Designing a minibinder against Immunity protein 22

The target is Immunity protein 22 from Bacillales, possibly a single domain of it: MRNVVTVWGTTLQSADELADFLTPVYDEDGEVIPSGFLTASGLEWVDEDFFEVHEVQDAEARADFFMYLENEYAMNATLDRKEWPEKLTEEIGKYPHVILLYGNESRYGPINEKLFDLTEGGQEKDSPLVLLAKLVFETEER

The starting minibinder is: QSPPYRNFRLIRDGDSIEVVDRLGRLADIRDVRIEDEDTVTVTVDDLSSDGVLYEYRIRFRRRGDRWHQIEISAVEVQ

Computed backbone of the complex, before any changes:
């Protein structure tokens, strides 16, 4: 089945800022107020249960994150680390944290399928959120 | 050593409960506790890429027609 992992650099510094940025709020009428993530990414909706936040500011944390990404997402797939976007490997050190959001075409119910349609490179100036990578890979069905 | 990040999706149809892992595969459910009509706690086993088996305990709360992960913890299984 197809899987996608999106890696987003963020300038947000604290756990509280990150939590607020990722969490939708509902008004008095029960209507969703889009999260900062939705607004900055341009996505209409995501399953927020599938966010991960990783520290990447120092070199050891960054190496640990690359190992994690390779081991948990890319190595279960046909992706070679050498084929990762240059933007990811060259720019990640500019950010204190990265946000991961993943999706798939699971026959048990797809998760965040709109991530497959994301276009890399259309980021706004001064955005708190930058798409660093969109990694598409296949996993064995079970 | 910290357990890897894991996120799960609960699918409930009547009394049938399934859990889908972050890669879109059915999780191996060890235990289900229905706390009330809107709250379910599941325990799943997940084998990490380094060969370590983790047991994840996830509390789900229903909001509308979806189940949301409100608590998650993990331990290494020996």
């Amino acid at each position: 089945m197809r899987n996608v992992v999106t890696v987003w650099g963020t300038t947000l510094q604290s756990a509280d800022e990150l939590a607020d940025f990722l969490t939708p709020v509902y008004d008095e009428d029960g209507e969703v107020i889009p999260s900062g993530f939705l607004t900055a990414s341009g996505l209409e909706w995501v399953d927020e249960d599938f966010f991960e936040v990783h520290e990447v500011q120092d070199a050891e944390a960054r190496a640990d994150f690359f190992m994690y990404l390779e081991n948990e997402y890319a190595m279960n797939a046909t992706l070679d680390r050498k084929e990762w976007p240059e933007k990811l490997t060259e720019e990640i050190g500019k950010y204190p944290h990265v946000i991961l959001l993943y999706g798939n075409e699971s026959r048990y119910g797809p998760i965040n399928e709109k991530l497959f349609d994301l276009t890399e490179g259309g980021q706004e100036k001064d955005s708190p959120l930058v798409l660093l990578a969109k990694l598409v890979f296949e996993t064995e069905e079970r | 050593q910290s357990p890897p990040y894991r996120n799960f999706r609960l699918i409930r149809d009547g009394d049938s409960i399934e859990v889908v892992d972050r890669l879109g595969r059915l999780a191996d459910i060890r235990d289900v506790r229905i706390e009330d009509e809107d709250t379910v706690t599941v325990t799943v086993d997940d084998l990490s890429s380094d060969g370590v088996l983790y047991e994840y305990r996830i509390r789900f709360r229903r909001r509308g027609d979806r189940w949301h992960q409100i608590e998650i913890s993990a331990v290494e299984v020996q």

Everything said here about structures and binding comes from computational prediction, not measurement.

The first variant, E18D, is predicted to be neutral relative to the starting design, which remains the baseline. Binder Glu18 sits on the second strand and makes no lasting contact with the target. Aspartate keeps the negative charge on a shorter side chain and is just as uninvolved.

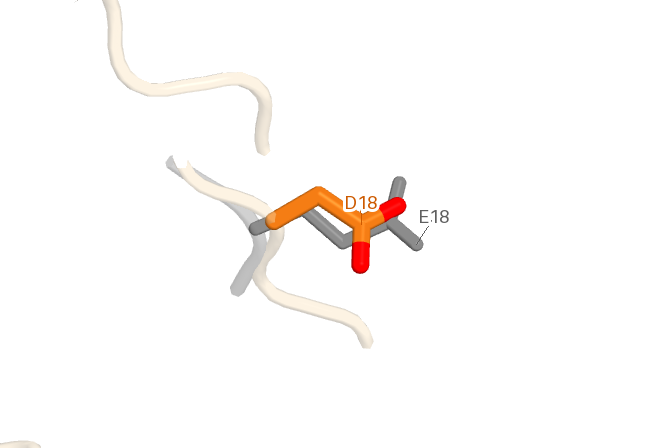
The binder's E18D site, with no target residue near enough to draw; close-ups show the old side chain in gray, the new one in orange and any target residues in blue. Here and below, any dashes link polar atoms that lie close in one sampled model; some don't hold up in repeat predictions, and the text doesn't count them.

Combining Y5M with S48Y leaves predicted binding essentially unchanged. Binder Tyr5, in the N-terminal loop, rests against target Glu52, His54 and Tyr68 and hydrogen-bonds to the backbone of Val53, whereas methionine finds no stable partner. On the binder's fourth strand, serine and tyrosine at position 48 both merely graze target Glu72. Unless the replacements offset each other, Tyr5 contributes less here than its contacts suggest.

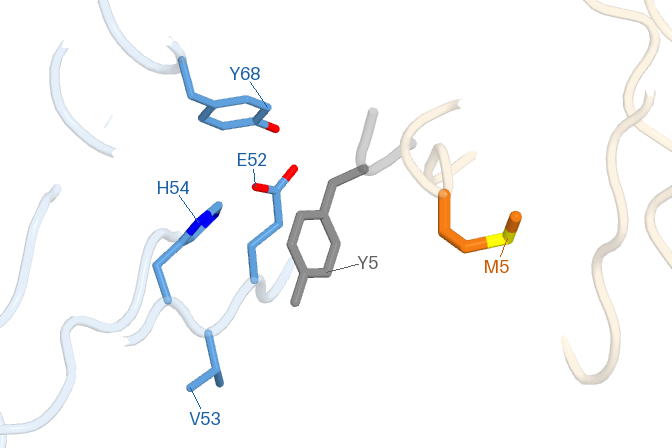
Binder replacement Y5M beside target Glu52, Val53, His54 and Tyr68.

R25G brings neither a predicted gain nor a loss. Arg25, in a binder loop, lies against target Arg142, placing like charges close together. Glycine removes that pairing and only brushes target Met1. Relief from repulsion may be balanced by the loss of packing.

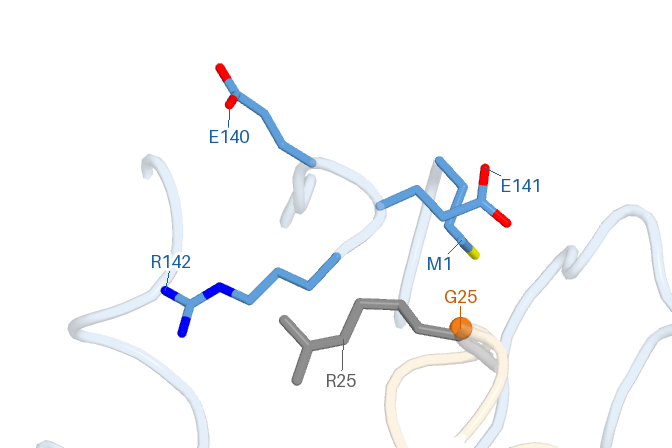
Binder replacement R25G with target Met1, Glu140, Glu141 and Arg142.

I72A is predicted to be neutral. Neither isoleucine nor the smaller alanine at this position on the binder's sixth strand engages the target consistently. Elsewhere, binder His68 comes to rest against target Glu48 and Asp49, but the added contact brings no evident advantage.

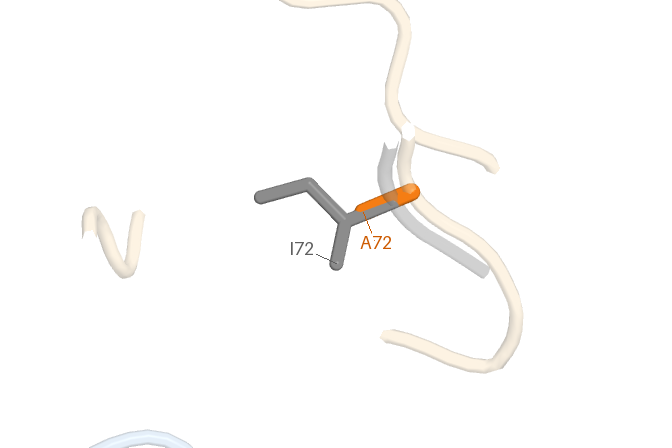
Binder replacement I72A, with no target residue within drawing distance.

F8Q is predicted to diminish binding. Binder Phe8, in the loop just before the first strand, makes only glancing contact with target Phe50, yet with glutamine there the binder cannot be placed reliably on the target. So light a contact hardly explains the result. The aromatic ring may instead support the binder's own structure in a way that a polar amide cannot.

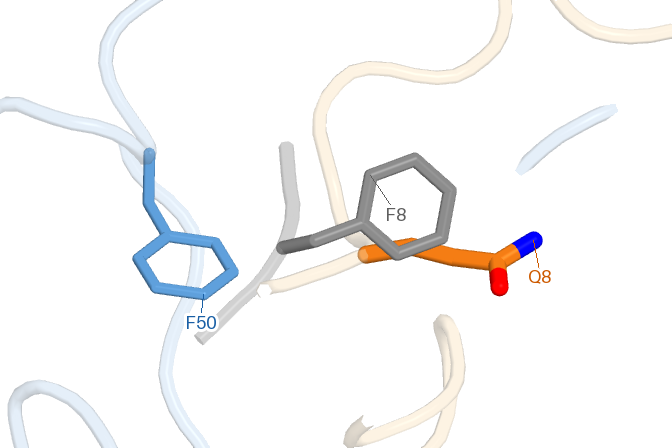
Binder replacement F8Q next to target Phe50.

Together, Y5P and R6K have no appreciable effect on predicted binding. Of the contacts made by binder Tyr5, proline keeps only the packing against target Tyr68. Next along the loop, binder Arg6 forms a salt bridge with target Glu72, which lysine does not maintain despite having the same charge. In this baseline, both positions appear tolerant.

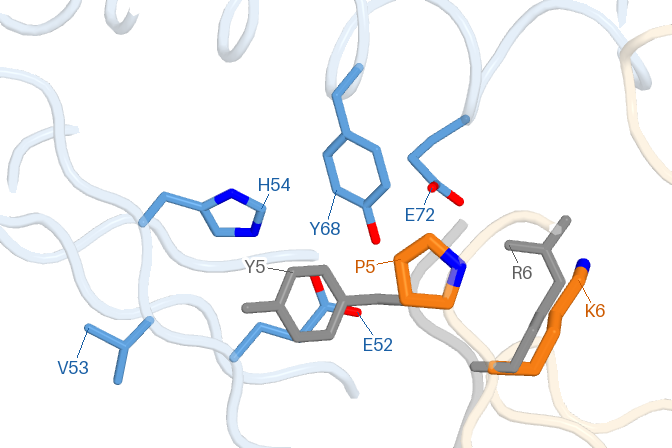
Binder replacements Y5P and R6K with target Glu52, Val53, His54, Tyr68 and Glu72.

The S49E variant is expected to bind about as well as the baseline. Binder Ser49, a loop residue, sits against target Asn71 and hydrogen-bonds to Glu72. Glutamate, an unlikely partner for another carboxylate, gives up that bond and just skims target Asn71 and Met75. A new salt bridge between binder Arg63 and target Glu48 may compensate.

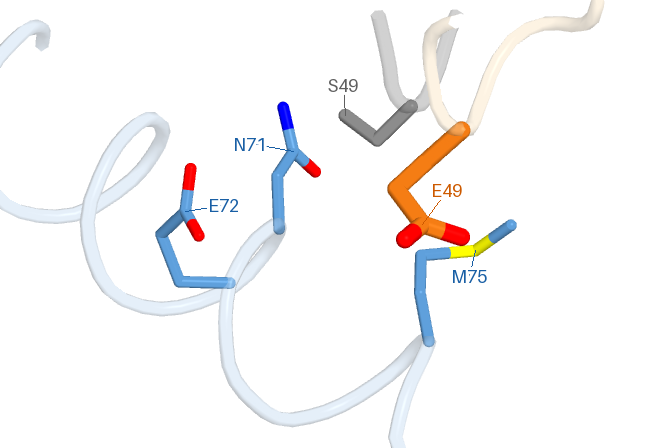
Binder replacement S49E near target Asn71, Glu72 and Met75.

R22I produces a large predicted loss. From its loop, binder Arg22 forms a salt bridge with target Glu72, lies against Tyr73 and Tyr102, and hydrogen-bonds through its backbone to Asn104. With isoleucine, no dependable binding arrangement emerges. Arginine probably suits this site because it can run alongside aromatic rings and still deliver a positive charge to an acid, which a short, branched hydrocarbon cannot do.

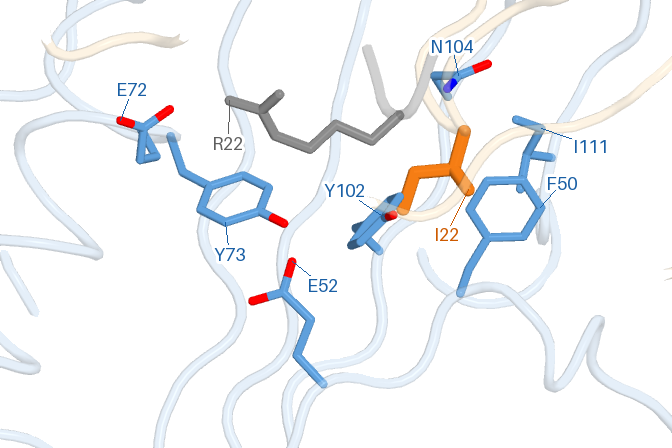
The R22I variant laid onto the earlier design's pose, with target Phe50, Glu52, Glu72, Tyr73, Tyr102, Asn104 and Ile111.

L23H is predicted to boost binding greatly, and it becomes the new baseline. Leu23, in the same binder loop, offers only nonpolar contact with target Tyr73 and Phe137. Histidine fits against target Phe137 and Thr139 and hydrogen-bonds to Asn3 through both its side chain and its backbone. A ring that can both pack and hydrogen-bond seems a better match for this partly polar patch.

Changes farther away may also contribute. Binder Arg9 gains a salt bridge with target Asp47 while losing its hydrogen bond to the backbone of target Gly109. Binder Arg22 adds a hydrogen bond to target Tyr102, and binder Arg63 pairs with target Glu48.

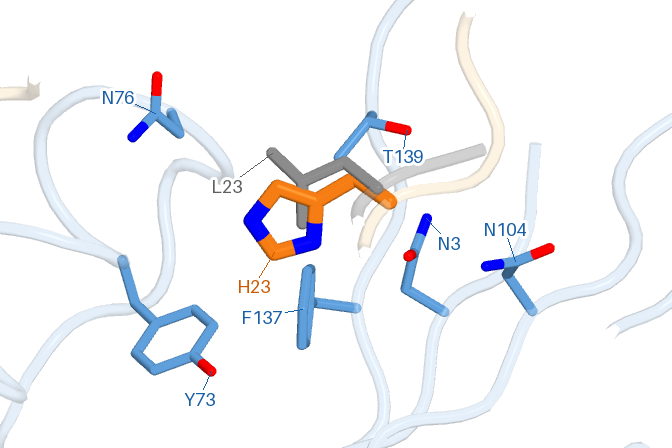
Binder replacement L23H among target Asn3, Tyr73, Asn76, Asn104, Phe137 and Thr139.

Pairing N7F with H23N is predicted to destabilize the complex severely. Binder Asn7, in the N-terminal loop, hydrogen-bonds to the backbone of target Asp49 and Phe51 and lies against Asp49 and Phe50. A phenylalanine side chain cannot make those bonds, and asparagine at binder position 23 lacks the ring that meets target Phe137 and Thr139. The variant's placement is too uncertain to read new contacts from, and the loss cannot be assigned to either replacement alone.

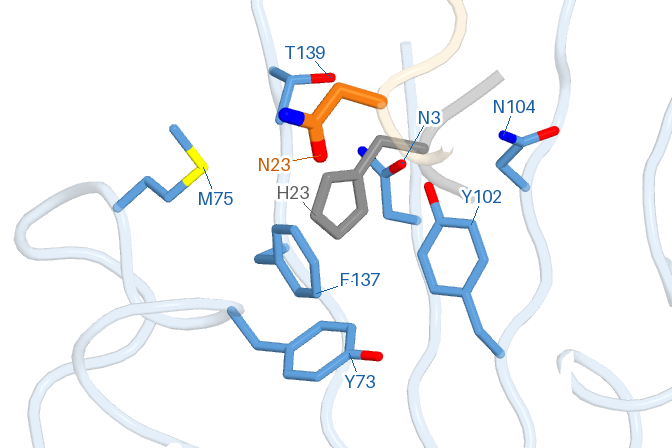
Binder replacement H23N with surrounding target residues, including Asn3, Tyr73, Phe137 and Thr139.

F8N is predicted to be strongly deleterious. Binder Phe8 only brushes target Asp49 and Phe50, and asparagine has no persistent contact. The losses appear elsewhere: binder Arg22 drops its hydrogen bond to target Tyr102, while binder Ser49 and Arg63 part from target Met75 and Tyr26, respectively. Taken with F8Q, this suggests that Phe8 helps hold other binder residues in position.

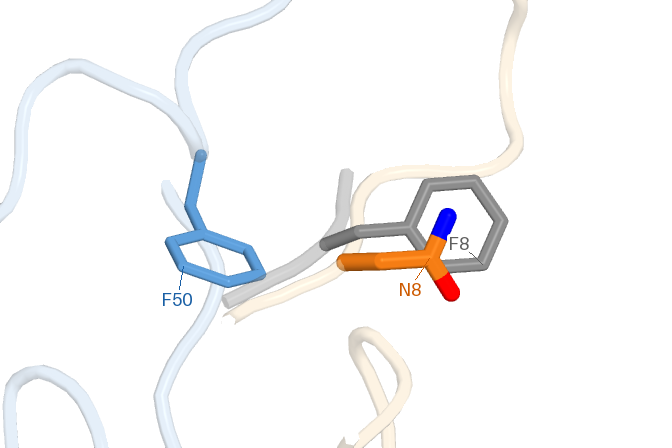
Binder replacement F8N alongside target Phe50.

With Y5Q, predicted binding stays about level. In the current baseline, binder Tyr5 only grazes target Glu52 and Tyr68, so there seems little to lose. Glutamine settles against target Glu52 and hydrogen-bonds to the backbone of Val53, while binder Ser49 loses contact with target Met75. The baseline keeps its tyrosine.

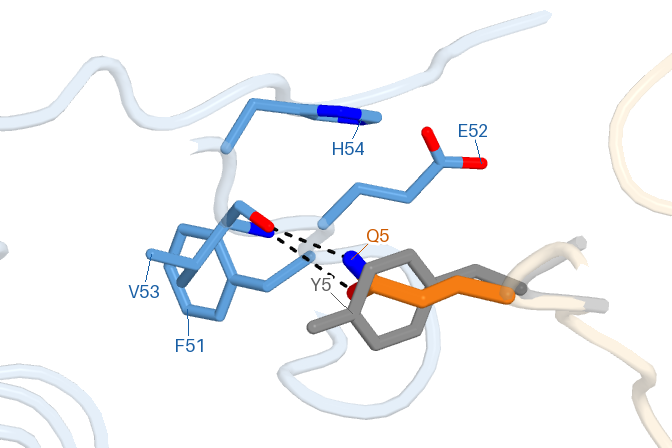
Binder replacement Y5Q with target Phe51, Glu52, Val53 and His54.

S49G is predicted to be neutral, and the baseline stands. Binder Ser49 touches target Asn71, Glu72 and Met75 and hydrogen-bonds to Glu72. Glycine gives up the packing but bonds to the same glutamate through its backbone, which may be why the serine side chain is dispensable.

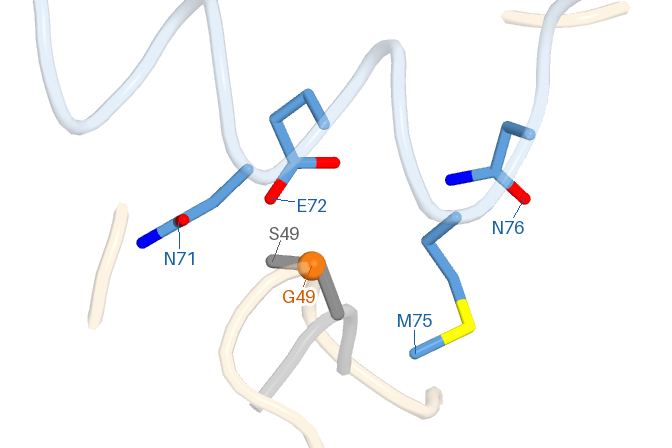
Binder replacement S49G beside target Asn71, Glu72, Met75 and Asn76.

N7P together with R57T yields a predicted gain, and both join His23 in the baseline. At binder position 7, proline trades asparagine's hydrogen bonds to the target backbone for a seat against the rings of target Phe50 and Tyr102. Its neighbors rearrange: binder Tyr5 now hydrogen-bonds to the backbone of target Asp49, and binder Arg6 forms a salt bridge with target Glu52. Binder Gln69 loses its packing against target Asp49.

Position 57, on the binder's fifth strand, has no sustained target contact as either arginine or threonine. Proline, which restricts the backbone and presents a compact nonpolar surface, is therefore the likelier cause, but no variant separates the two replacements.

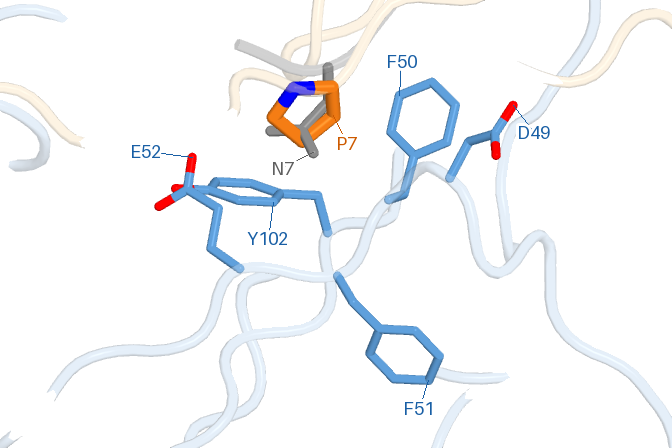
Binder replacement N7P with target Asp49, Phe50, Phe51, Glu52 and Tyr102.

Made on this baseline, Y5Q is expected to give a weaker binder. Binder Tyr5 now lies against target Asp49 and bonds to its backbone, whereas glutamine manages only a faint contact with target Glu52. The same replacement is neutral in the Asn7 background, so the tyrosine seems to have acquired a job in the rearranged loop. A residue's value can change when its neighbors do.

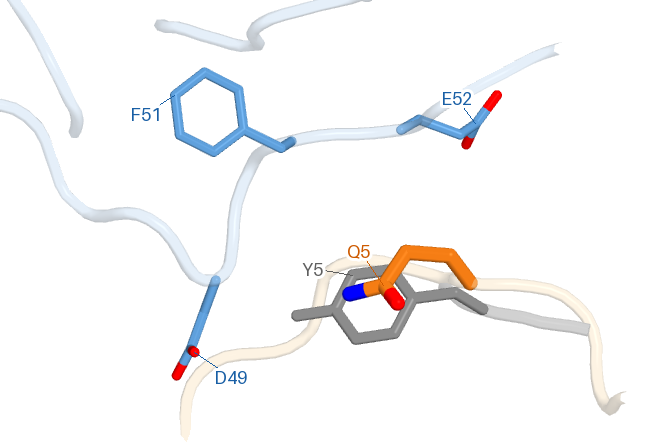
Binder replacement Y5Q near target Asp49, Phe51 and Glu52.

R6Q is predicted to diminish binding sharply. Uncharged glutamine cannot reproduce the salt bridge from binder Arg6 to target Glu52, and it finds no other steady partner. Binder Tyr5 also loses its bond to target Asp49, binder Pro7 leaves target Tyr102, and binder Arg9 loses its salt bridge with target Asp47. Arg6 appears to anchor this whole stretch, in contrast to the starting design, where its contact can be lost without apparent cost.

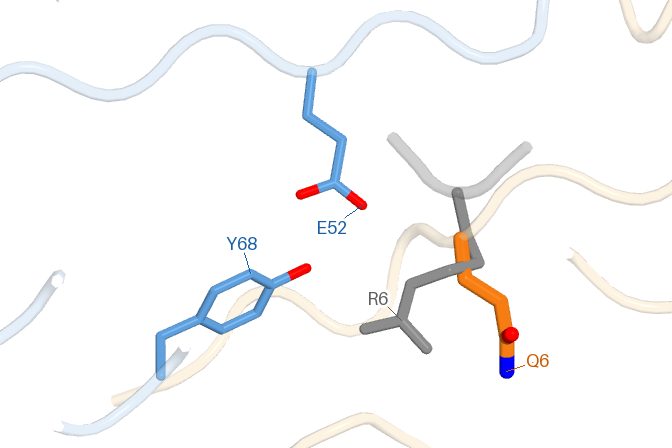
Binder replacement R6Q with target Glu52 and Tyr68.

For P7R, the prediction is a large loss. Binder Pro7 nestles against target Phe50 and Tyr102. Arginine keeps Phe50 but exchanges Tyr102 for packing and a hydrogen bond to the backbone at target Asp49, much like the original asparagine. Binder Tyr5 loses its own bond to that backbone and returns to target Glu52, His54 and Tyr68, while binder Arg6 and Arg22 both lose their salt bridges with target Glu52. Even beside an acidic surface, an extra arginine can apparently disrupt more charge pairing than it supplies.

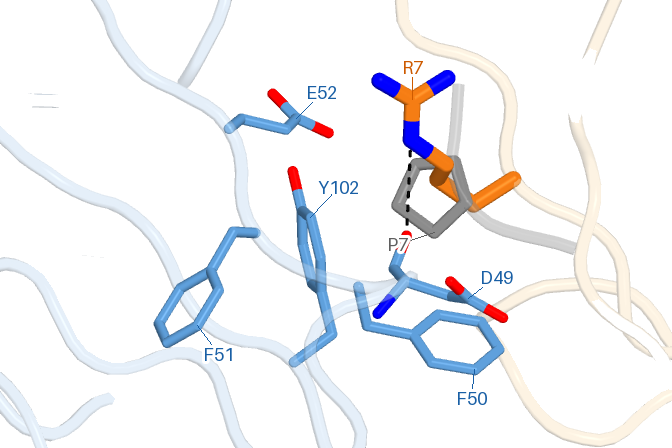
Binder replacement P7R among target Asp49, Phe50, Phe51, Glu52 and Tyr102.

The combination of R22H and D50M is predicted to destabilize the complex. Binder Arg22 now bridges target Glu52 and Glu72 and hydrogen-bonds to Tyr68. Histidine, shorter and mostly uncharged, loses these interactions, although it preserves the packing against target Tyr102 and the backbone bond to Asn104. At binder loop position 50, methionine reaches target Asn71, where aspartate has no regular contact. Meanwhile, binder Ser49 loses target Asn71, and binder Arg6 loses target Glu52. The missing salt bridges are a plausible cause, consistent with R22I, but D50M may share responsibility.

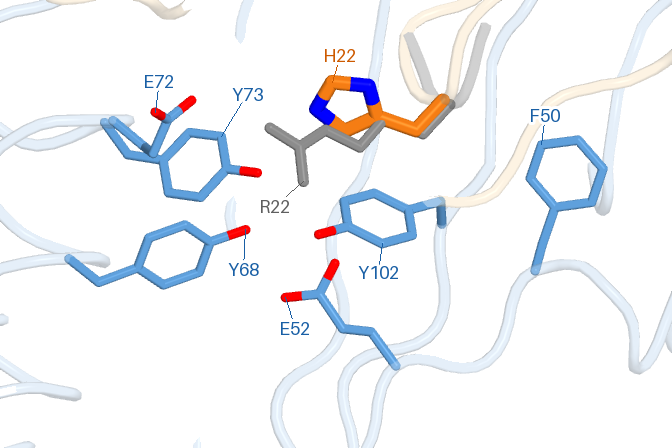
Binder replacement R22H with target Phe50, Glu52, Tyr68, Glu72, Tyr73 and Tyr102.

On the present baseline, S49G is predicted to be beneficial, and it is carried forward. Binder Ser49 rests against target Asn71 and Glu72 and hydrogen-bonds to the latter, while glycine again makes only a backbone hydrogen bond to that glutamate. This is nearly the same exchange as in the earlier, neutral S49G variant, so the contacts do not explain the difference. Glycine's conformational freedom may suit the way the binder now sits.

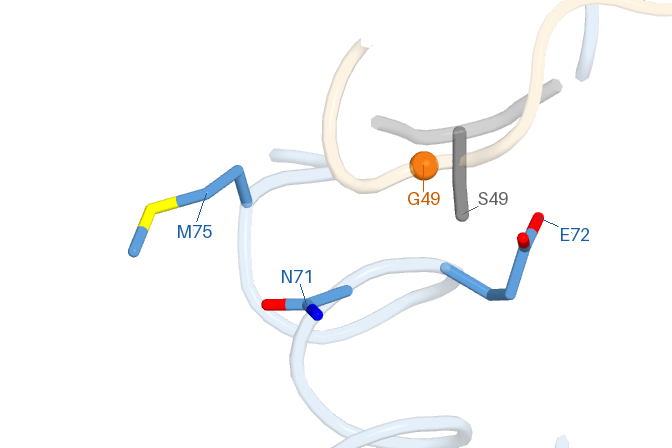
Binder replacement S49G next to target Asn71, Glu72 and Met75.

The best design overall carries N7P, L23H, S49G and R57T, and it is expected to be a much stronger binder than the starting design, with a confidently modelled interface. Its sequence is: QSPPYRPFRLIRDGDSIEVVDRHGRLADIRDVRIEDEDTVTVTVDDLSGDGVLYEYTIRFRRRGDRWHQIEISAVEVQ

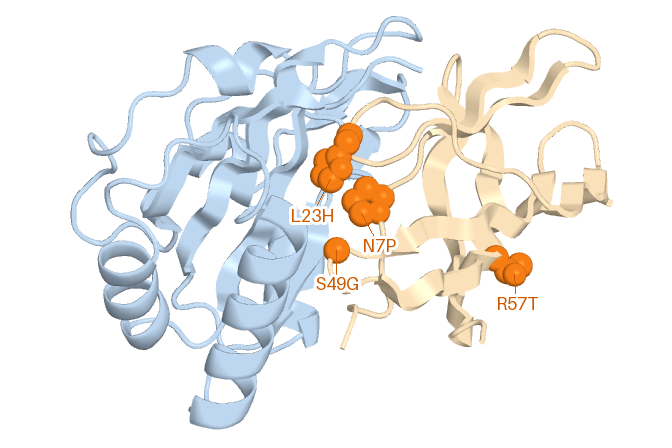
The whole final complex, with the target in pale blue, the binder in pale orange and the side chains that differ from the start as orange spheres.

The predictions favor a binder that meets this target's mixture of acidic and aromatic residues mainly with two loops. In one, binder Arg22 supplies a long, positively charged side chain that reaches target Glu52 and Glu72 while lying against Tyr102. Beside it, binder His23, the single replacement with the largest predicted gain, supplies a polar ring. In the final model it packs among target Asn3, Tyr73, Tyr102, Phe137 and Thr139, bonding to Tyr73 through its side chain and to Asn3 through its backbone.

In the binder's N-terminal loop, the favored residues appear to work as a set. Compact Pro7 meets target Phe50 and Tyr102, positively charged Arg6 pairs with target Glu52, and Tyr5 bonds to the backbone of target Asp49. Phenylalanine is preferred at binder position 8, probably for structural support. With this set in place, glycine is favored at binder position 49, where the backbone suffices to engage target Glu72. The final model also pairs binder Arg9 with target Asp47, sets binder Ile11, Val20 and Leu26 against target Tyr108, and pairs binder Asp21 and Asp28 with target Arg142, although no variant tests these positions.

The predictions argue against shorter, uncharged side chains at binder position 22 and polar amides at position 8. Once Pro7 is present, they also disfavor exchanging it for arginine or placing glutamine at position 5 or 6. Above all, they favor keeping binder Arg6 and Arg22 paired with the target's glutamates, flanked by compact rings that fit its aromatic surface.